Shaping a helical minibinder against a DUF4124 protein

The starting design is a helical minibinder of 76 residues, and its target is a DUF4124 domain-containing protein from Rhodoferax sp.

Target sequence: MRLFVHFAVAGLLAALSSHAAAQLYKCKDGRGEMVFSDMPCARAGKLGEPRRTNLPAAAQVGDGKLTQSAVTKVIQHAAALVVRSDHQAQCALAAPDLSFTATDQSSAPPLVVSGGRSELCALQRDAARALEANKGRASPKLDKLTISLNADSSQASAKYDIITTITQQGRAVMVQRCAREDQFGVYGRQILYSRVSSTCRTAEI

Starting binder sequence: MSDDDQPDPIAFRLLPLLRRMARRFLRRSGNREEAEEAVREFQEFMLRVIRLARRNSRGGGSLERVERRLERLLRE

The two are predicted to dock like this:
Amino acid sequence: MRLFVHFAVAGLLAALSSHAAAQLYKCKDGRGEMVFSDMPCARAGKLGEPRRTNLPAAAQVGDGKLTQSAVTKVIQHAAALVVRSDHQAQCALAAPDLSFTATDQSSAPPLVVSGGRSELCALQRDAARALEANKGRASPKLDKLTISLNADSSQASAKYDIITTITQQGRAVMVQRCAREDQFGVYGRQILYSRVSSTCRTAEI
Amino acid sequence: MSDDDQPDPIAFRLLPLLRRMARRFLRRSGNREEAEEAVREFQEFMLRVIRLARRNSRGGGSLERVERRLERLLRE
């Protein structure tokens, strides 16, 4: 009856993620019209020549200051990467100095996993491989999101619940509920996770 | 009772659960090679989890036994 413990840990780590949406490219086409893309302009199809871009207001990190909207978008993008099991993009959102702690309270005693960026990225890779091989999909839902910025807006803290339904071959087999406390910083022009704390419980269906 | 209070129930309950998961997957897919790969990938993930959890345990005898068991199963 404890099979979900291992999916619970996978869900914990899969809910940690993501980068690329904070790096939006403001491209000009051949007529001078502005178009936004999450890829370099040469890959945005018929946008014409690549041009220098300013990040959209929703991803404002140009002056080194975070906003609630930008952090919210990173968290939402992270959830989308979990759905796709894109572990490389997930790892790209971990700051070089990231620390994490993930606790599974459904174990007796509780199972505690912690480490830095390399440990987290290795877990994300192994989780993605395990989910794919098992025909598993994770479907996270965010709830109760609260974001606080420090005085100079160089750091953000986010508290939220994430509820993940895990399906196997199209059948829901597990629900995981995690309380998250995450910290974010600005690294160059990117918003990265600097600390992740996740405390989860899991129930089989 | 005493089984629920044992210091290492995770270590010895997880391996039978893995085997049940593999059998469930095999029934649904019908492909033995895919089912074996599915179990192997999940076992590798669990091994990484257990190794990291051992770093946080001061007396991780039960987690050490789970680690050795998973390593043995991966070689089979």
């Amino acid at each position: 009856m404890r099979l979900f413990v291992h999916f619970a840990v996978a869900g914990l780590l899969a809910a940690l993620s993501s980068h690329a949406a904070a790096q939006l490219y403001k491209c000009k086409d051949g007529r001078g019209e502005m178009v936004f893309s999450d890829m370099p302009c040469a890959r945005a199809g018929k946008l014409g020549e690549p041009r220098r871009t300013n990040l959209p207001a929703a991803a404002q990190v140009g002056d080194g200051k975070l906003t609630q909207s930008a952090v919210t978008k990173v968290i939402q993008h992270a959830a989308a990467l979990v759905v796709r099991s894109d572990h490389q993009a997930q790892c790209a959102l971990a700051a070089p100095d990231l620390s994490f702690t993930a606790t599974d309270q459904s174990s007796a005693p509780p199972l505690v996993v912690s480490g830095g960026r390399s440990e987290l990225c290795a877990l994300q890779r192994d989780a993605a491989r395990a989910l794919e091989a098992n025909k598993g999909r994770a479907s996270p839902k965010l709830d109760k999101l609260t974001i606080s910025l420090n005085a100079d807006s160089s750091q953000a803290s986010a508290k939220y619940d994430i509820i993940t339904t895990i399906t196997q071959q199209g059948r829901a087999v597990m629900v995981q509920r995690c309380a998250r406390e995450d910290q974010f910083g600005v690294y160059g022009r990117q918003i990265l996770y600097s600390r992740v704390s996740s405390t989860c419980r899991t129930a089989e269906i | 009772m005493s089984d629920d209070d044992q210091p290492d129930p995770i270590a010895f309950r997880l391996l039978p659960l893995l085997r049940r998961m593999a059998r469930r997957f095999l029934r649904r897919s019908g492909n033995r090679e895919e089912a074996e790969e599915a179990v192997r990938e999940f076992q590798e993930f669990m091994l990484r989890v257990i190794r990291l959890a051992r770093r946080n345990s001061r007396g991780g005898g039960s987690l050490e036994r789970v680690e050795r068991r998973l390593e043995r199963l991966l070689r089979e």

Every structure and binding effect described here is a computed estimate, and none has been tested by experiment.

The binder meets the target with its first two helices. On helix 1, L17, M21 and F25 rest against target L3, F7 and N134, respectively. Helix 2 runs from A38, beside target A133 and N134, through F45, which lies between two target helices, to N56, which hydrogen-bonds to a target strand. Along the way, binder R48 and R55 form salt bridges with target D126 and E119. Each round mutates the incumbent, the best design so far, and is judged against it. Mutated positions always belong to the binder, and the residues they touch belong to the target.

Round 1. The mutations are M21->E + E41->D + F42->Y. M21 on helix 1 and F42 on helix 2 both contact target F7, while E41 lies against R129, A130 and A133. The result is a large predicted loss, and the variant cannot be placed reliably on the target. Putting a carboxylate and a hydroxyl near the phenyl ring of F7 may be costly, but the three effects cannot be separated.

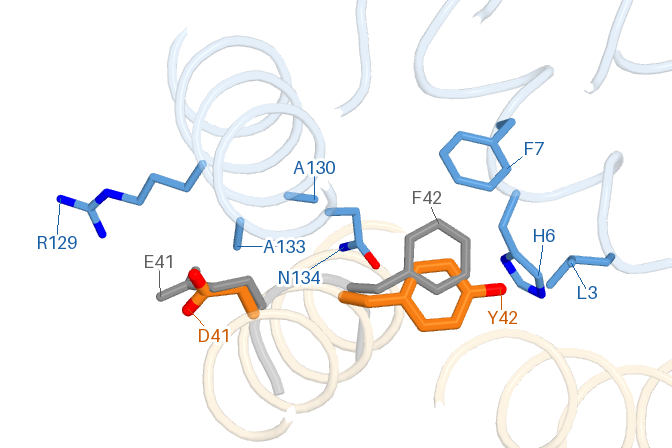
F42->Y and E41->D, laid onto the earlier pose near target F7, R129 and A130, with old side chains gray, new ones orange and target residues blue. Throughout, dashed lines are the polar contacts of just the one model drawn; the text follows the consensus of the predictions, so the two can differ.

Round 2. F45->Y + R55->K + N56->H alters helix 2. F45 touches target V9, A10, L123, D126 and A127, R55 pairs with E119, and N56 hydrogen-bonds to S114 and the backbone of V112. Predicted affinity is far lower, with no trustworthy binding arrangement. Lysine and histidine may fail to reproduce the original polar geometry, although no single mutation can be blamed.

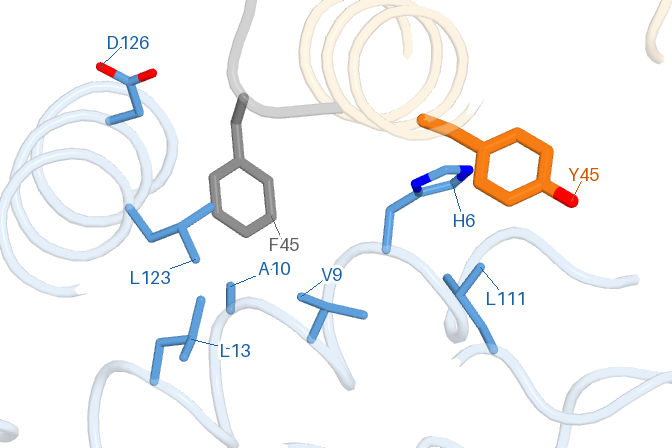
F45->Y, laid onto the earlier pose among target V9, A10, L123 and D126.

Round 3. Next comes L17->F + A38->V + V49->I. L17 contacts target L3, A38 sits against A133 and N134 with a backbone hydrogen bond to the latter, and V49 grazes L111, V113 and L123. This variant is predicted to bind much more weakly, and its placement is uncertain. All three side chains grow, so crowding is a plausible cause.

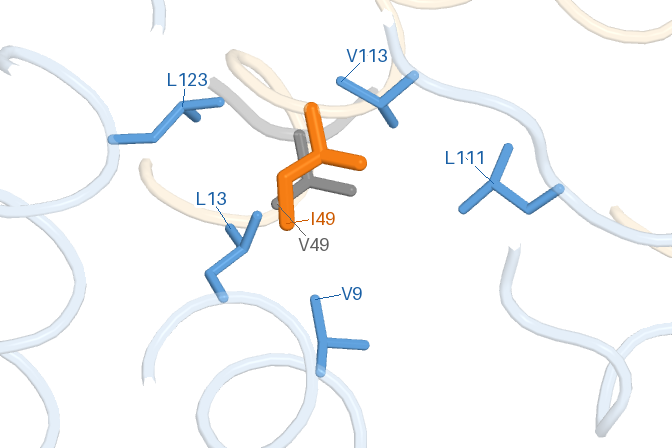
V49->I beside target V9, L111, V113 and L123.

Round 4. A38->V + E44->I changes the alanine beside target A133 and N134 and a glutamate that only brushes D126. The pair is predicted to be damaging. V38 keeps A133 but loses both its contact and its hydrogen bond with N134, and binder F25 also leaves N134. I44 now rests on D126, and binder L18, F45 and M46 gain contacts with the target's first helix. A branched valine may hold the binder away from N134, while isoleucine offers little to a charged aspartate.

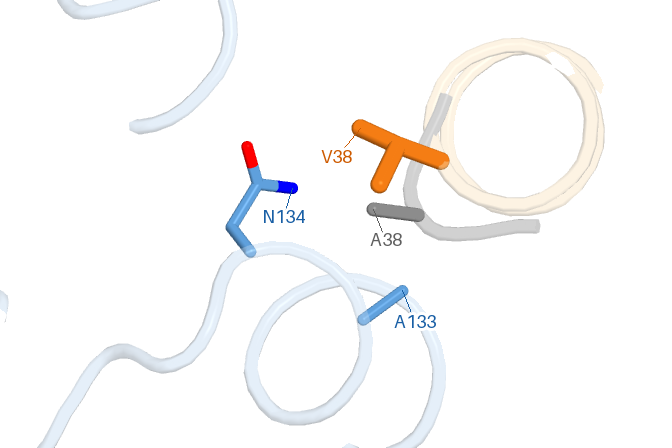
A38->V next to target A133 and N134.

Round 5. Still working from the starting design, E41->A + F45->Y replaces the glutamate against target R129, A130 and A133 and the ring between the target helices. Predicted affinity is higher, and this variant becomes the incumbent. A41 stays against R129 and A130. Y45 contacts L13, D126 and A127 and hydrogen-bonds to the backbone of L13. Tyrosine plausibly preserves aromatic packing while adding a polar anchor, though the alanine may contribute too. F45->Y also appears in round 2, so that loss probably depends on its companions.

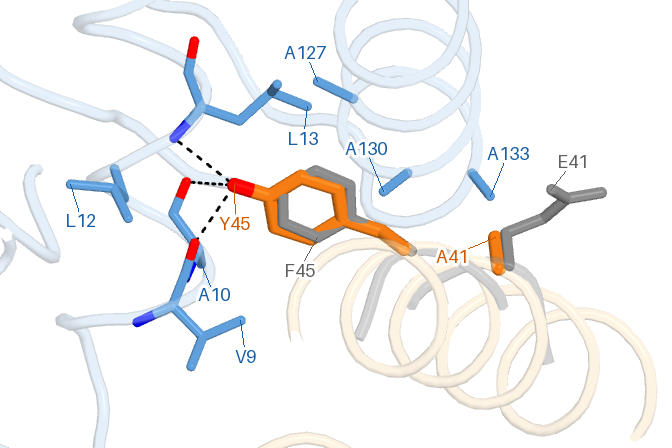
F45->Y and E41->A near target L13, A127 and A130.

Round 6. F25->Y + F42->I acts on two rings: in the incumbent, F25 touches target N134 and K135, and F42 touches A10. The pair is predicted to be tolerated, without an advantage, so the incumbent stays. The binder shifts, bringing Y25 against K135 and Q169 and I42 against N134. Neither phenylalanine appears indispensable.

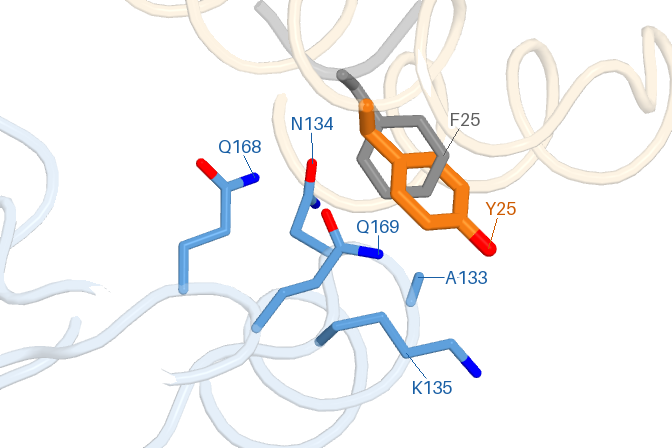
F25->Y near target N134, K135 and Q169.

Round 7. In L17->M + R20->F, both on helix 1, the leucine currently contacts target H6 and the arginine has no regular partner. Predicted affinity is essentially unchanged, and neither mutation is kept. M17 retains H6 and F20 reaches L3, while binder F25 loses N134. The new hydrophobic contact may simply offset the lost one.

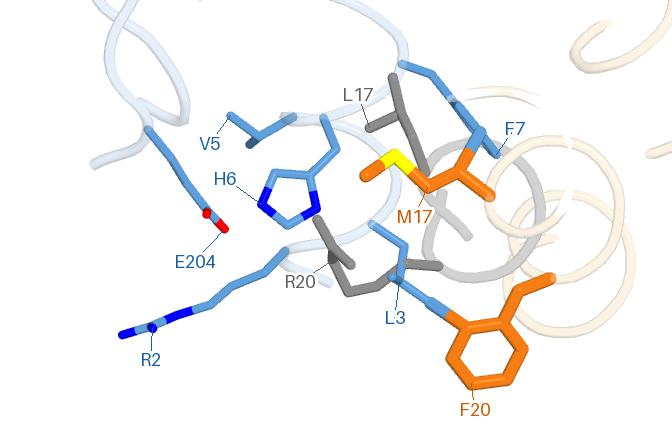
L17->M and R20->F near target L3 and H6.

Round 8. The set L17->F + E34->T + A53->L replaces the leucine on target H6, a glutamate that skims K135, and an alanine against L111. A large loss is predicted, and no dependable complex emerges. Leucine may not fit where alanine meets the target strand. L17->F is shared with round 3, which makes a ring there suspect, but it is never tested alone.

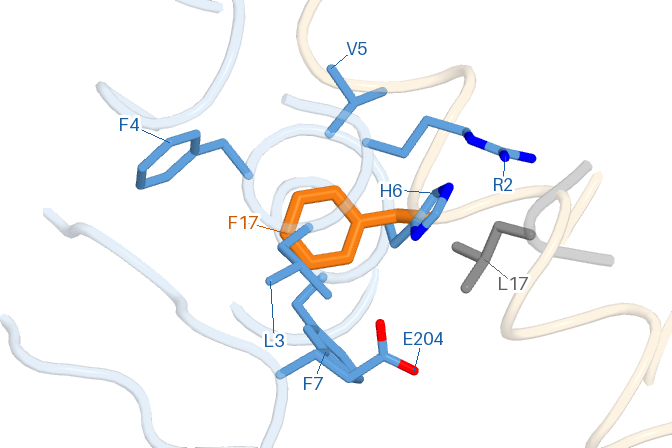
L17->F, laid onto the earlier pose near target L3, H6 and F7.

Round 9. The mutations are R20->L + E44->M + R48->K. R20 has no regular partner and E44 brushes target D126. R48 lies along A122, L123 and D126, forming a salt bridge with the aspartate despite the positive R125 nearby. The variant is predicted to bind far more weakly. Yet K48 keeps the same contacts, L20 reaches L3, binder F42 gains F7, and M44 gives up only a marginal contact. These contacts do not explain a loss of this size.

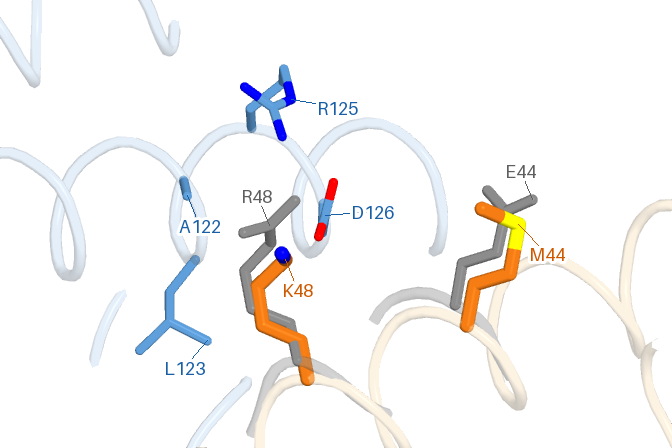
R48->K and E44->M near target A122, L123, R125 and D126.

Round 10. F25->L + F42->S returns to the ring on target N134 and K135 and the ring on A10. The combination is predicted to be advantageous and is carried forward. The binder shifts: L25 rests on K135, and S42 hydrogen-bonds to N134, while binder A38 loses its backbone bond to that residue. Smaller side chains may let the helices settle differently, with serine supplying a polar partner for the asparagine that isoleucine in round 6 cannot.

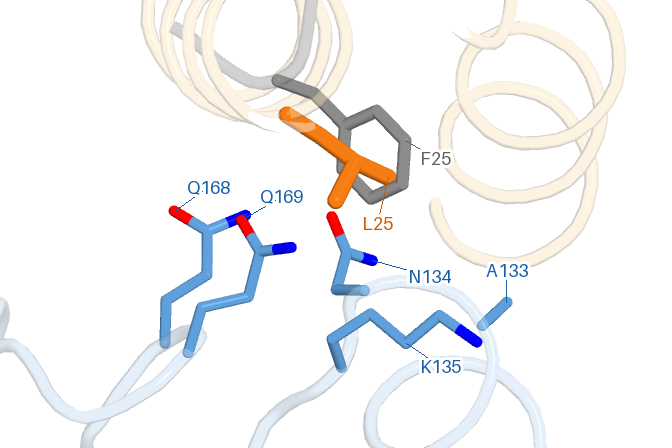
F25->L near target N134 and K135.

Round 11. R24->N + Q43->V + R58->P replaces an arginine close to the like-charged target R171, along with helix 2 and loop residues that make no lasting contact. Predicted binding stays about level, and the incumbent stands. None of the new side chains engages the target consistently. Elsewhere, binder L14 gains F4, L25 gains N134, and Y45 hydrogen-bonds to the backbone of V9. Removing the apparent repulsion brings no net benefit in this combination.

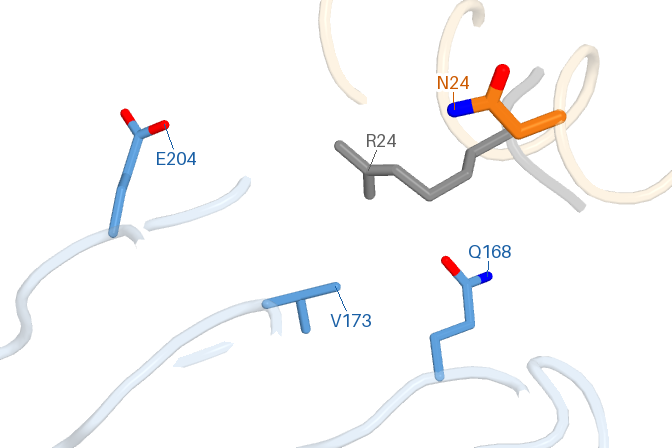
R24->N near target Q168, V173 and E204.

Round 12. With I10->A + L17->V + G61->P, only L17 starts with a steady partner, now target M174; I10 is on helix 1 and G61 on helix 3. The set is predicted to be tolerated, with no gain, and is not adopted. A10 grazes target S107, V17 only skims L3, and P61 stays clear, while binder P9 comes to rest on A108. Position 17 seems able to accept a smaller aliphatic side chain.

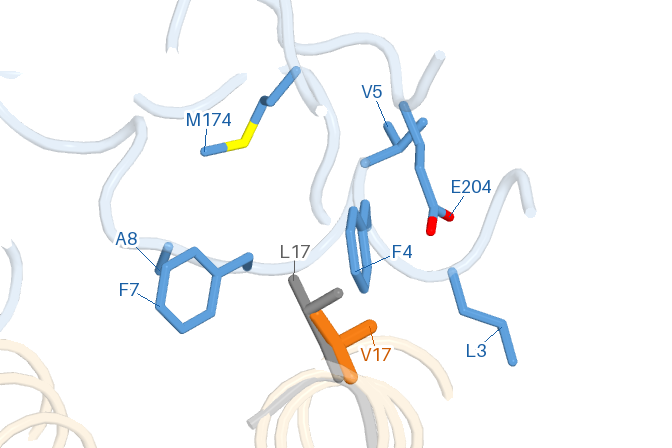
L17->V near target L3, F7 and M174.

Round 13. P9->F + R55->E + L63->F changes a proline that brushes target A108, the arginine paired with E119, and a helix 3 leucine that grazes L111. Predicted affinity is lower. F9 and E55 find no steady partners, although F63 and binder V49 now contact L111. Charge reversal is the likeliest cause, since it removes a salt bridge and puts an acid near E119, but it is not isolated.

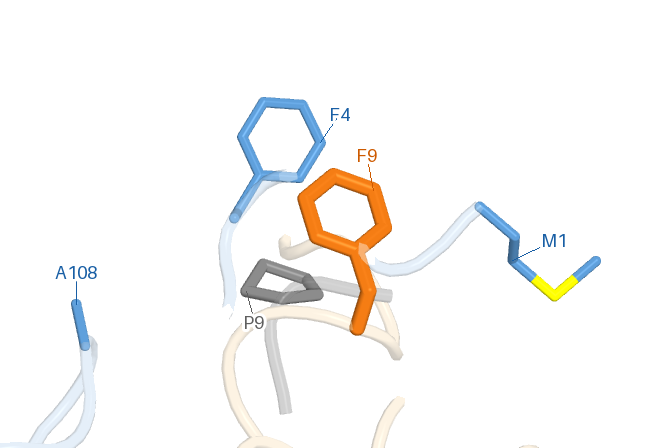
P9->F near target M1, F4 and A108.

Round 14. The mutations are L14->R + L18->A + E44->R. On helix 1, L14 contacts target F7 and L18 has no regular partner, while E44 on helix 2 brushes D126. This variant is predicted to bind more tightly and becomes the incumbent. The binder shifts, the backbone of R14 hydrogen-bonds to H6, and A18 lightly touches the same histidine. Binder R24 gains Q168, L25 gains N134, and A38 recovers its backbone bond to N134. R44 still only brushes D126, though a positive charge should suit that neighbor. The gain may come from reseating the binder more than from any one new side chain.

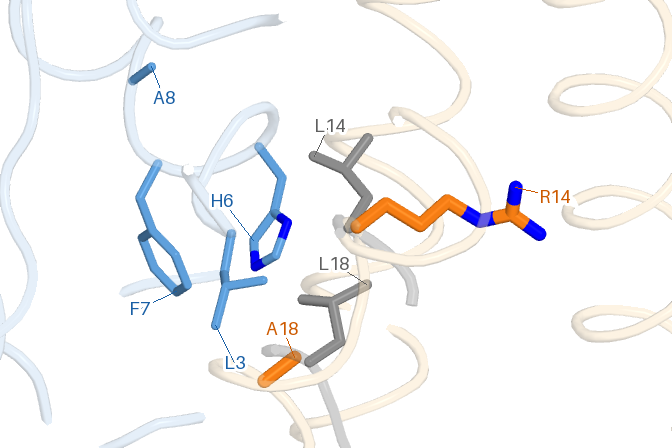
L14->R and L18->A near target H6 and F7.

Round 15. L17->I + R28->E changes the leucine now against target F7 and M174 and an arginine that skims Q169. Predicted affinity hardly moves, so the incumbent remains. I17 contacts H6, M174 and E204, while E28 still only skims Q169. Position 17 again accepts an aliphatic substitute, and position 28 is probably too peripheral for its charge to matter much.

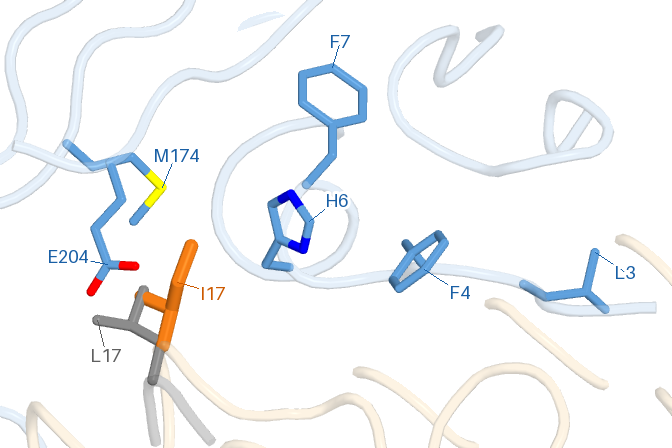
L17->I near target H6, F7, M174 and E204.

The best design is the round 14 variant, carrying L14->R + L18->A + F25->L + E41->A + F42->S + E44->R + F45->Y. Its predicted affinity is far higher than that of the starting design, and its interface is modeled with confidence.

Final binder sequence: MSDDDQPDPIAFRRLPLARRMARRLLRRSGNREEAEEAVRASQRYMLRVIRLARRNSRGGGSLERVERRLERLLRE

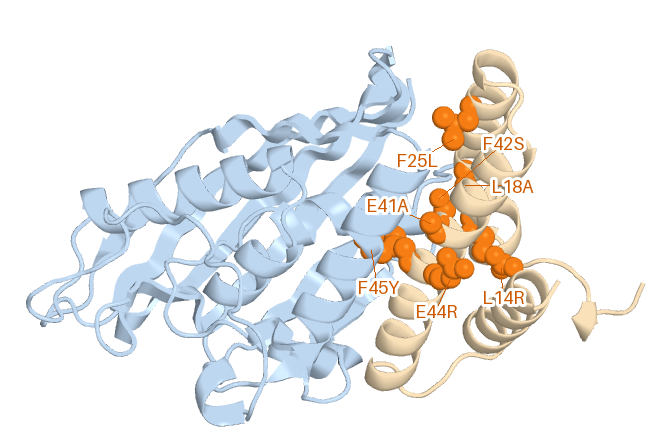
The final complex, with the target pale blue, the binder pale orange and side chains that differ from the start shown as orange spheres.

Against this target, the predictions favor a binder anchored along helix 2. Its Y45 lies among target V9, L123, D126 and A127 and hydrogen-bonds to the backbone of V9. Binder L52 and A53 provide nonpolar contacts with the strand bearing target V113 and L111, and N56 hydrogen-bonds to target S114. Arginines at binder positions 48 and 55 meet target D126 and E119. Near target A130, A133 and N134, the favored binder side chains are small: alanines at 38 and 41, and a hydrogen-bonding serine at 42.

On helix 1, the predictions favor an aliphatic residue at 17 and methionine at 21, both over target F7, with leucine at 25 against target N134 and K135. The R14, A18 and R44 combination is best kept together. Binder R20 and E34 add salt bridges to target E204 and K135.

The changes to avoid are acids at binder positions 21 and 55, phenylalanine at 17, added bulk at 38 and 53, and replacement of R48 or N56. Each caution comes from a group of mutations, so it is a warning about that position and not proof of an individual effect.